Client: A methionine on one of the target's helices lies amid the site, with other methionines and a glycine-rich loop nearby. The target is a bacterial hemerythrin-like domain-containing protein, and the binder is a nanobody.

Target sequence: MLSCDNKTREVFMSFLGKMFGGGQSEPKNEERSFPLDQGLAAFFQQDHRNCDLDYAELEAALGTGNEEEIKEKWQRFDKNMRRHFEMEEKEFFPQFEQKTGMTQGGPTFVMRMEHARMCVVLEQMAALIEEGQYEEVRNQGDTLLMLAQQHNVKEEGMLYPMAGQHLAQEWSEISESLKRYLD

Starting nanobody: QVQLVESGGGSVQAGGSLRLSCAASGSTFRINDAGWYRQAPGKQRELVAAIFSGGSIYYADFVKGRFTISRDNAKNTVYLQMNSLKPEDTAVYYCKALISRIADPGDSSFYWGQGTQVTVSS

This is the structural model for those sequences.
Amino acid sequence: MLSCDNKTREVFMSFLGKMFGGGQSEPKNEERSFPLDQGLAAFFQQDHRNCDLDYAELEAALGTGNEEEIKEKWQRFDKNMRRHFEMEEKEFFPQFEQKTGMTQGGPTFVMRMEHARMCVVLEQMAALIEEGQYEEVRNQGDTLLMLAQQHNVKEEGMLYPMAGQHLAQEWSEISESLKRYLD
Amino acid sequence: QVQLVESGGGSVQAGGSLRLSCAASGSTFRINDAGWYRQAPGKQRELVAAIFSGGSIYYADFVKGRFTISRDNAKNTVYLQMNSLKPEDTAVYYCKALISRIADPGDSSFYWGQGTQVTVSS
């Protein structure tokens, strides 16, 4: 059983503005933020954007060939992706699953499986970075971007809005629990 | 290219029933996760029911017990059977569905239908 419990690796969205299935107008947010006061959907959607920025910085660093910069940007990206998955899997998904009763047949089960698949790609990229094979990191990164884009379409298109509506009364408790991940 | 087409709306007396349908255009597409939303005048669009490809079904608290969501994969269609309708159910109902190509199920996107009016008179 694959599990994404590795605390060193996480991945989410592309800087290239492909968050909503291509055809994007222009990026709306180029800054990291944690809008705990704007509800569940807004918070997690913004964290996808936060991870997009981290990935874009990694991509830029790969272009320089500077080993120290690449490893720094990789570690930030990997850490923040892991934080994103952990916040969902430990603080958000269980509340949704408990309240709706949807477990193995529901959307959060699929999201957990897709997190695990992306973690496999992250592990491959981490190894390639350690070996200095930056062209192959880009190739694996393309695979990761495709997986993340399809994953995020499902979350942002239905799961997050549905959860924001269904867990509105629980959001104050959930958002409080999320604060420790951000400090 | 691909379109979601809703049908089955209309006017009905309180206590009546309607069955909404949502079908994807084109034989090369498949509906996966899907949901019905509604929007009454002056209100936000809200989720009514959802059906997921893994088999789970969600109903909002306000419609549970009166409405049934289902799908027919052979017809590539999602249904909302609405019974015991009340005037407060009056709204435009929208289908939202995750649609993929049959040849490439990992390449999917959400689409909205155009909406169908449901009016329940007292």

How should I read the results?

Consultant: All structures here are predicted, and every verdict on binding is computed from them, not measured. Numbering runs sequentially along each chain, without an antibody scheme. Each mutant is compared with the parent sequence, meaning the best design so far.

Client: What does F110I in the nanobody's CDR3 do?

Consultant: It is predicted to impair binding severely. Phe110 rests against the target's Val153, Lys154, Gly157 and Met158, whereas the isoleucine mutant has no reliable docked position. Glycine leaves a flat spot on a helix, which a ring probably covers better than a short, branched side chain.

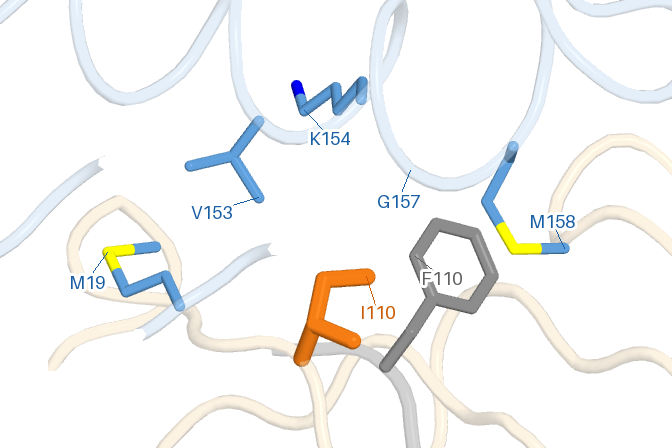
F110I beside target Val153, Lys154, Gly157 and Met158, with the old side chain gray, the new one orange and target residues blue. Each close-up shows one of several predicted models, with close polar atoms joined by dashes; the text goes by what most predictions agree on, which may be fewer bonds.

Client: And G35F, in CDR1?

Consultant: That is predicted to impair binding. Gly35 only grazes the target's Met158. With phenylalanine there, the nanobody docks differently and the ring meets target Leu145, suggesting that the original arrangement has no room for it.

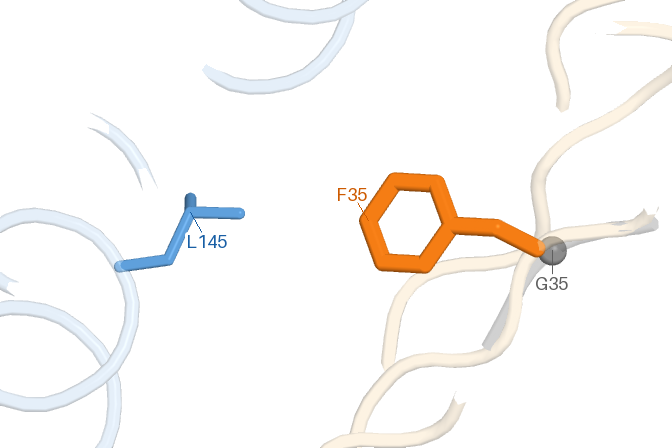
G35F near target Leu145, with the old binder laid onto the new pose.

Client: How does A34L + F110T fare?

Consultant: The pair is predicted to impair binding greatly. CDR1's Ala34 brushes target Met158 and Phe110 covers the neighboring helix surface, but the mutant cannot be placed with confidence. Leucine may crowd the interface while small, polar threonine leaves it uncovered, though their effects cannot be separated.

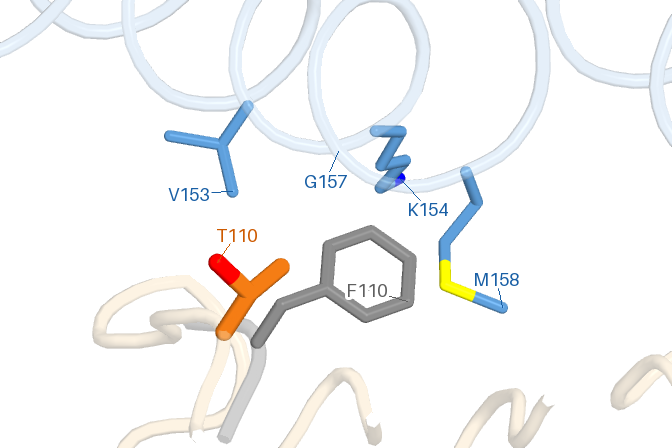
F110T with target Val153, Lys154, Gly157 and Met158.

Client: What about G54V + L98Y?

Consultant: Together they are predicted to impair binding sharply. In the parent sequence, CDR2's Gly54 just reaches target Gly105, and CDR3's Leu98 leans on target Lys154. No dependable complex emerges for the mutant. Valine could strain a turn that needs glycine, or tyrosine could fit poorly, and either might suffice.

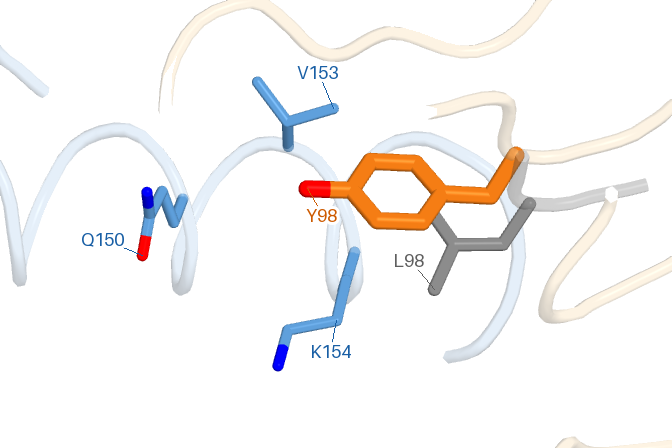
L98Y with target Gln150, Val153 and Lys154.

Client: What happens with S56M in CDR2?

Consultant: Predicted binding stays about the same, so the serine is kept. Ser56 touches the target's Met102 and Gly105, pairs backbones with Gly105, and hydrogen-bonds through its hydroxyl to the backbone of target Gly105 and Gly106. Methionine gives up those bonds and lies against the same residues. Elsewhere, the binder's Leu47 loses its backbone hydrogen bond to target Gln165, and its Tyr58 leaves target Thr100. Nonpolar contact may roughly offset the losses.

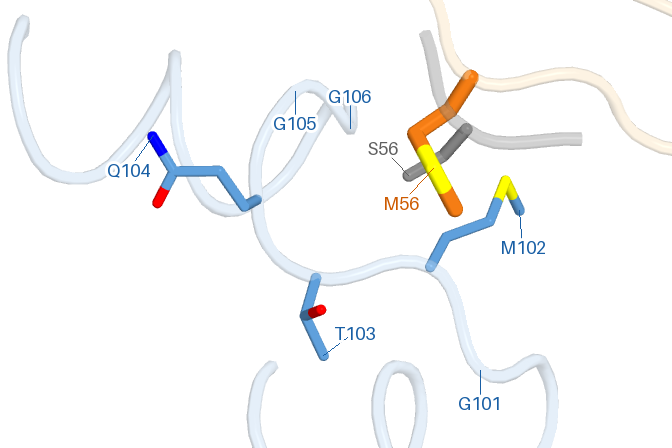
S56M along the target loop from Gly101 to Gly106.

Client: And S56F at the same position?

Consultant: This one is predicted to impair binding heavily. Serine's hydrogen bonds to the target loop give way to no credible pose at all. Since methionine is tolerated, losing the hydroxyl is unlikely to be the whole reason. A rigid ring probably cannot adapt to the loop as a flexible chain can.

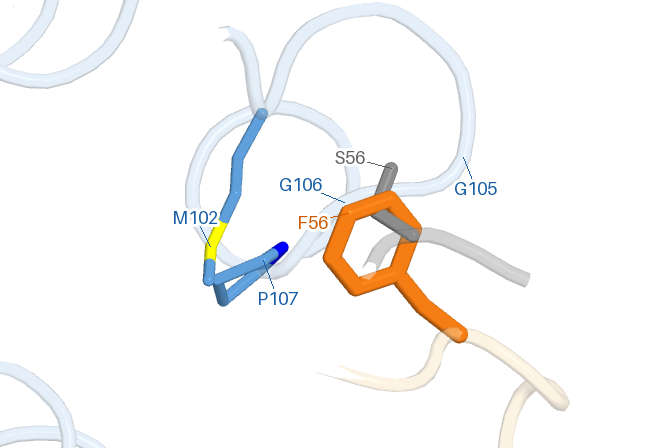
S56F with target Met102, Gly105, Gly106 and Pro107.

Client: What comes of G54D + K96P?

Consultant: The combination is predicted to impair binding markedly. Gly54 sits by target Gly105, and CDR3's Lys96 donates a hydrogen bond to the backbone of target Gly157. The mutant's docking is uncertain. Proline cannot make that bond and may distort the base of CDR3, while aspartate brings charge near the target loop. Neither can be singled out.

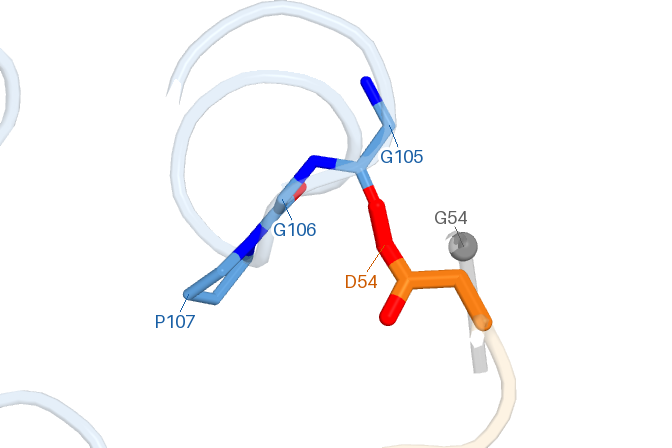
G54D near target Gly105, Gly106 and Pro107.

Client: How does F110H compare?

Consultant: It is predicted to impair binding, though less than isoleucine does. Histidine keeps phenylalanine's contacts with target Val153, Gly157 and Met158 but loses Lys154. A flat ring seems to preserve the arrangement, while a smaller, more polar one covers this surface less well.

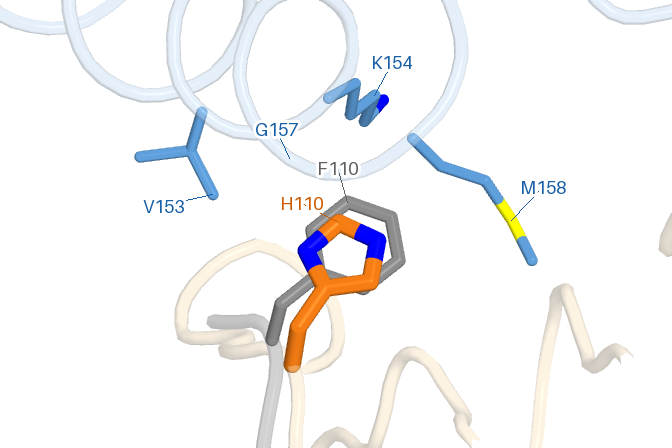
F110H against target Val153, Lys154, Gly157 and Met158.

Client: What about Y58R + F110I?

Consultant: They are predicted to impair binding substantially. CDR2's Tyr58 nestles among target Thr100, Met102, Met162 and His166, hydrogen-bonding to the histidine, and the mutant has no trustworthy placement. F110I does comparable damage alone, so this says little about arginine.

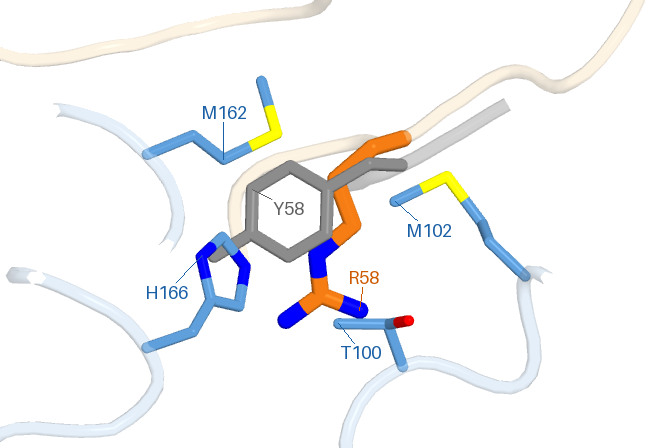
Y58R with target Thr100, Met102, Met162 and His166.

Client: And G35Y?

Consultant: Tyrosine there is predicted to impair binding drastically. Glycine's light touch on target Met158 is replaced by no convincing complex. As with phenylalanine, the likely trouble is a large ring in a tight space.

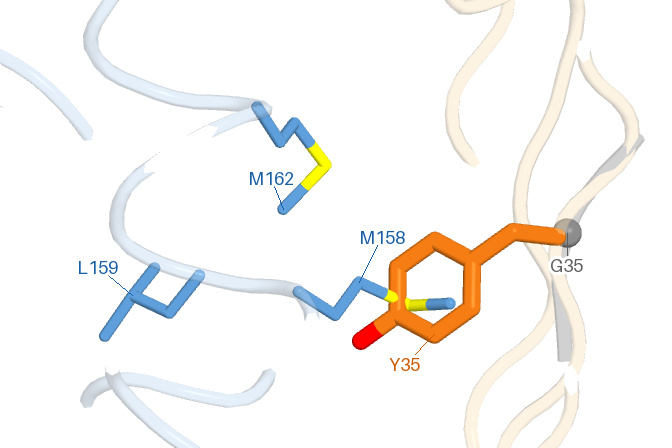
G35Y near target Met158, Leu159 and Met162, with the mutant laid onto the earlier design's pose.

Client: What does I57T + G106L do?

Consultant: It is predicted to improve binding, and this mutant becomes the parent sequence. In CDR2, Thr57 skims target Met102 just as isoleucine does. In CDR3, the binder's Gly106 hardly reaches target Gln150, whereas Leu106 hydrogen-bonds to it through its backbone. That bond may help, but it does not involve the leucine side chain, and neither mutation is tested alone.

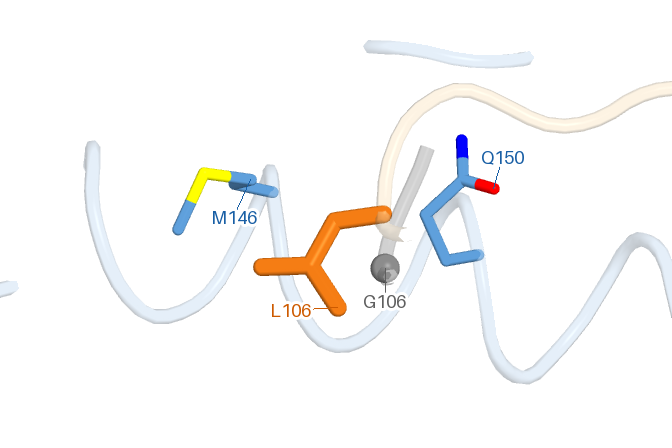
G106L with target Met146 and Gln150.

Client: What about L98F on that background?

Consultant: L98F is predicted to improve binding greatly, and it is carried forward. Leucine rests only on target Lys154, while phenylalanine spreads across Gln150, Val153 and Lys154. The broader ring probably fills the space over valine and the hydrocarbon stems of glutamine and lysine. In CDR2, Gly55 gains a backbone pairing with target Gly105, and Ser56 a hydrogen bond to the backbone of target Gln104. The binder's Ser108 loses its hydrogen bonds to Gln150, apparently an affordable cost.

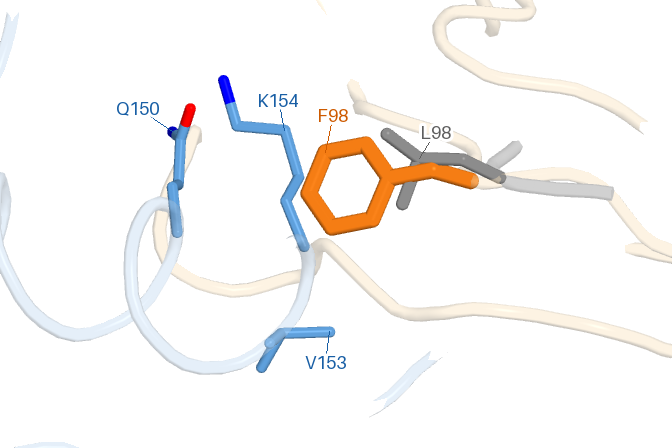
L98F against target Gln150, Val153 and Lys154.

Client: How does G35D + S109L turn out?

Consultant: Those mutations are predicted to impair binding severely. Gly35 lies lightly against target Met158, and CDR3's Ser109 against target Val153, but the mutant finds no secure position. Burying a charge beside methionine would be costly, which fits the other setbacks at position 35, although the leucine may contribute.

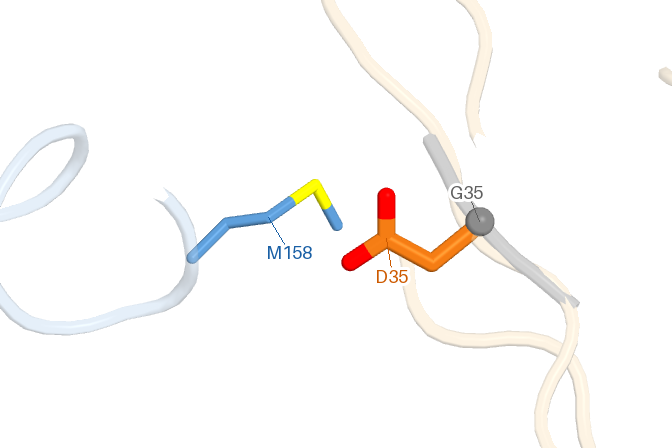
G35D near target Met158, with the mutant laid onto the earlier design's pose.

Client: And F52Y + Y58M, both in CDR2?

Consultant: This pair is predicted to impair binding strongly. Phe52 sits among the target's Met102, Pro107, Met158 and Met162, with Tyr58 alongside, bonded to target His166. The mutant yields no reliable pose. Tyrosine at 52 would put a hydroxyl into greasy surroundings, and methionine at 58 lacks both the ring and its hydrogen bond. Either could be responsible.

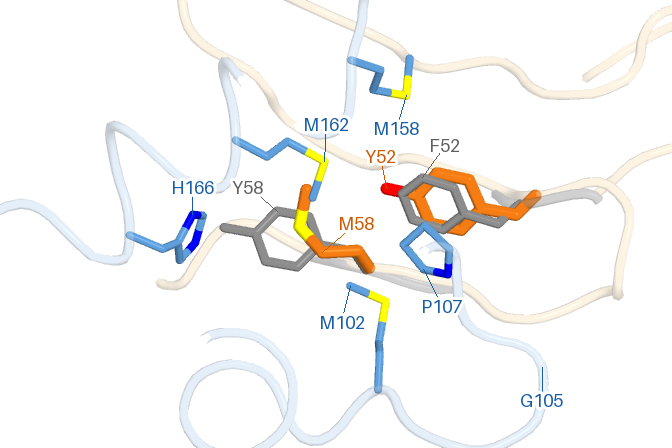
F52Y + Y58M with target Met102, Pro107, Met158, Met162 and His166, the mutant laid onto the earlier design's pose.

Client: What does F52W do?

Consultant: It is predicted to impair binding by a wide margin. Phenylalanine fits between the target's methionines and Pro107, while the tryptophan mutant cannot be docked convincingly. Methionines generally pack well against aromatic rings, so the extra size is the likely problem.

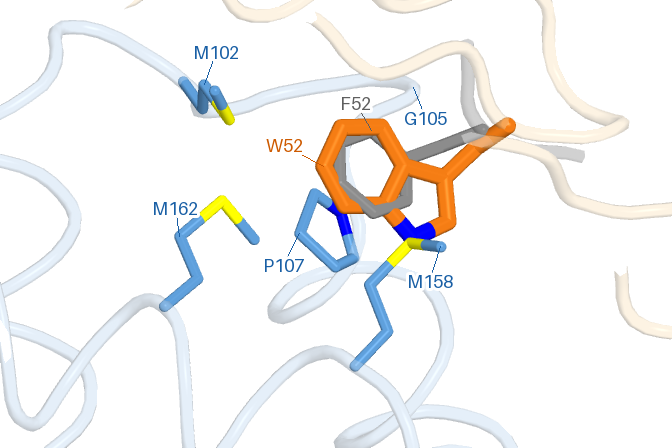
F52W with target Met102, Gly105, Pro107, Met158 and Met162.

Client: What about R101D + L106G in CDR3?

Consultant: The pair is predicted to improve binding, and both mutations are kept. Neither arginine nor aspartate at 101 has a lasting contact with the target. Leu106 by now lies against target Met146, and the restored glycine only brushes Met146 and Gln150. These contacts do not explain the gain. Charge or loop shape might, and the leucine is evidently dispensable in this setting.

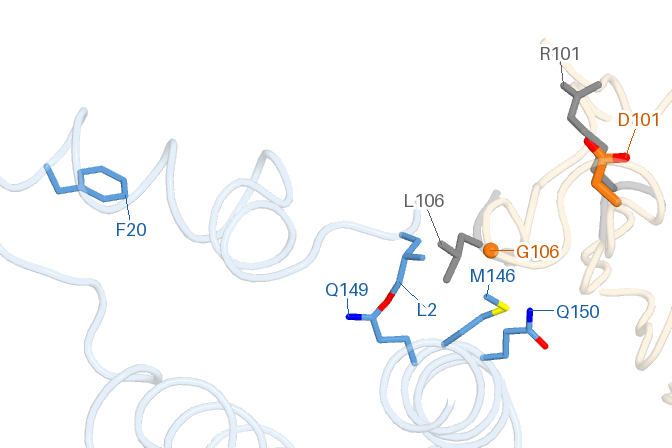
R101D + L106G, with target residues including Met146, Gln149 and Gln150.

Client: Which design is best overall?

Consultant: That last mutant, which differs from the start by I57T + L98F + R101D. It has a confidently modelled interface and is predicted to bind far better than the starting nanobody.

Final sequence: QVQLVESGGGSVQAGGSLRLSCAASGSTFRINDAGWYRQAPGKQRELVAAIFSGGSTYYADFVKGRFTISRDNAKNTVYLQMNSLKPEDTAVYYCKAFISDIADPGDSSFYWGQGTQVTVSS

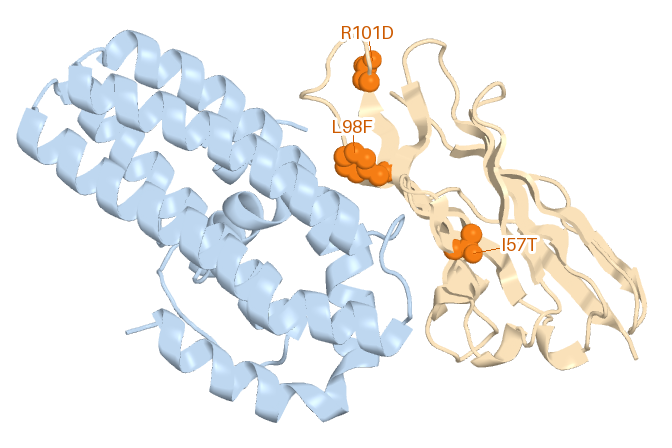
The whole final complex, with the target pale blue, the binder pale orange and side chains that differ from the start as orange spheres.

Client: So what does this target want from a binder?

Consultant: The predictions favor aromatic rings of the right size on its largely nonpolar surface. The binder's Phe52 sits among target Met102, Pro107, Met158 and Met162, and Phe98 and Phe110 cover the helix from Gln150 to Met158. Framework Tyr37 and Leu47 add contact with target Met158 and Met162, respectively.

Hydrogen bonds surround that core. The binder's Gly55 and Ser56 hold the backbone of the target's glycine-rich loop, Tyr58 bonds to target His166, and Lys96 to the backbone of target Gly157. Position 56 also tolerates flexible methionine, without gain. Substitutions at 54, 58 and 96 appear only in pairs, so the case for keeping those residues is less firm.

The predictions favor leaving binder position 35 as glycine and avoiding bulky rings there or at 56, tryptophan at 52, and smaller or more polar replacements for Phe110.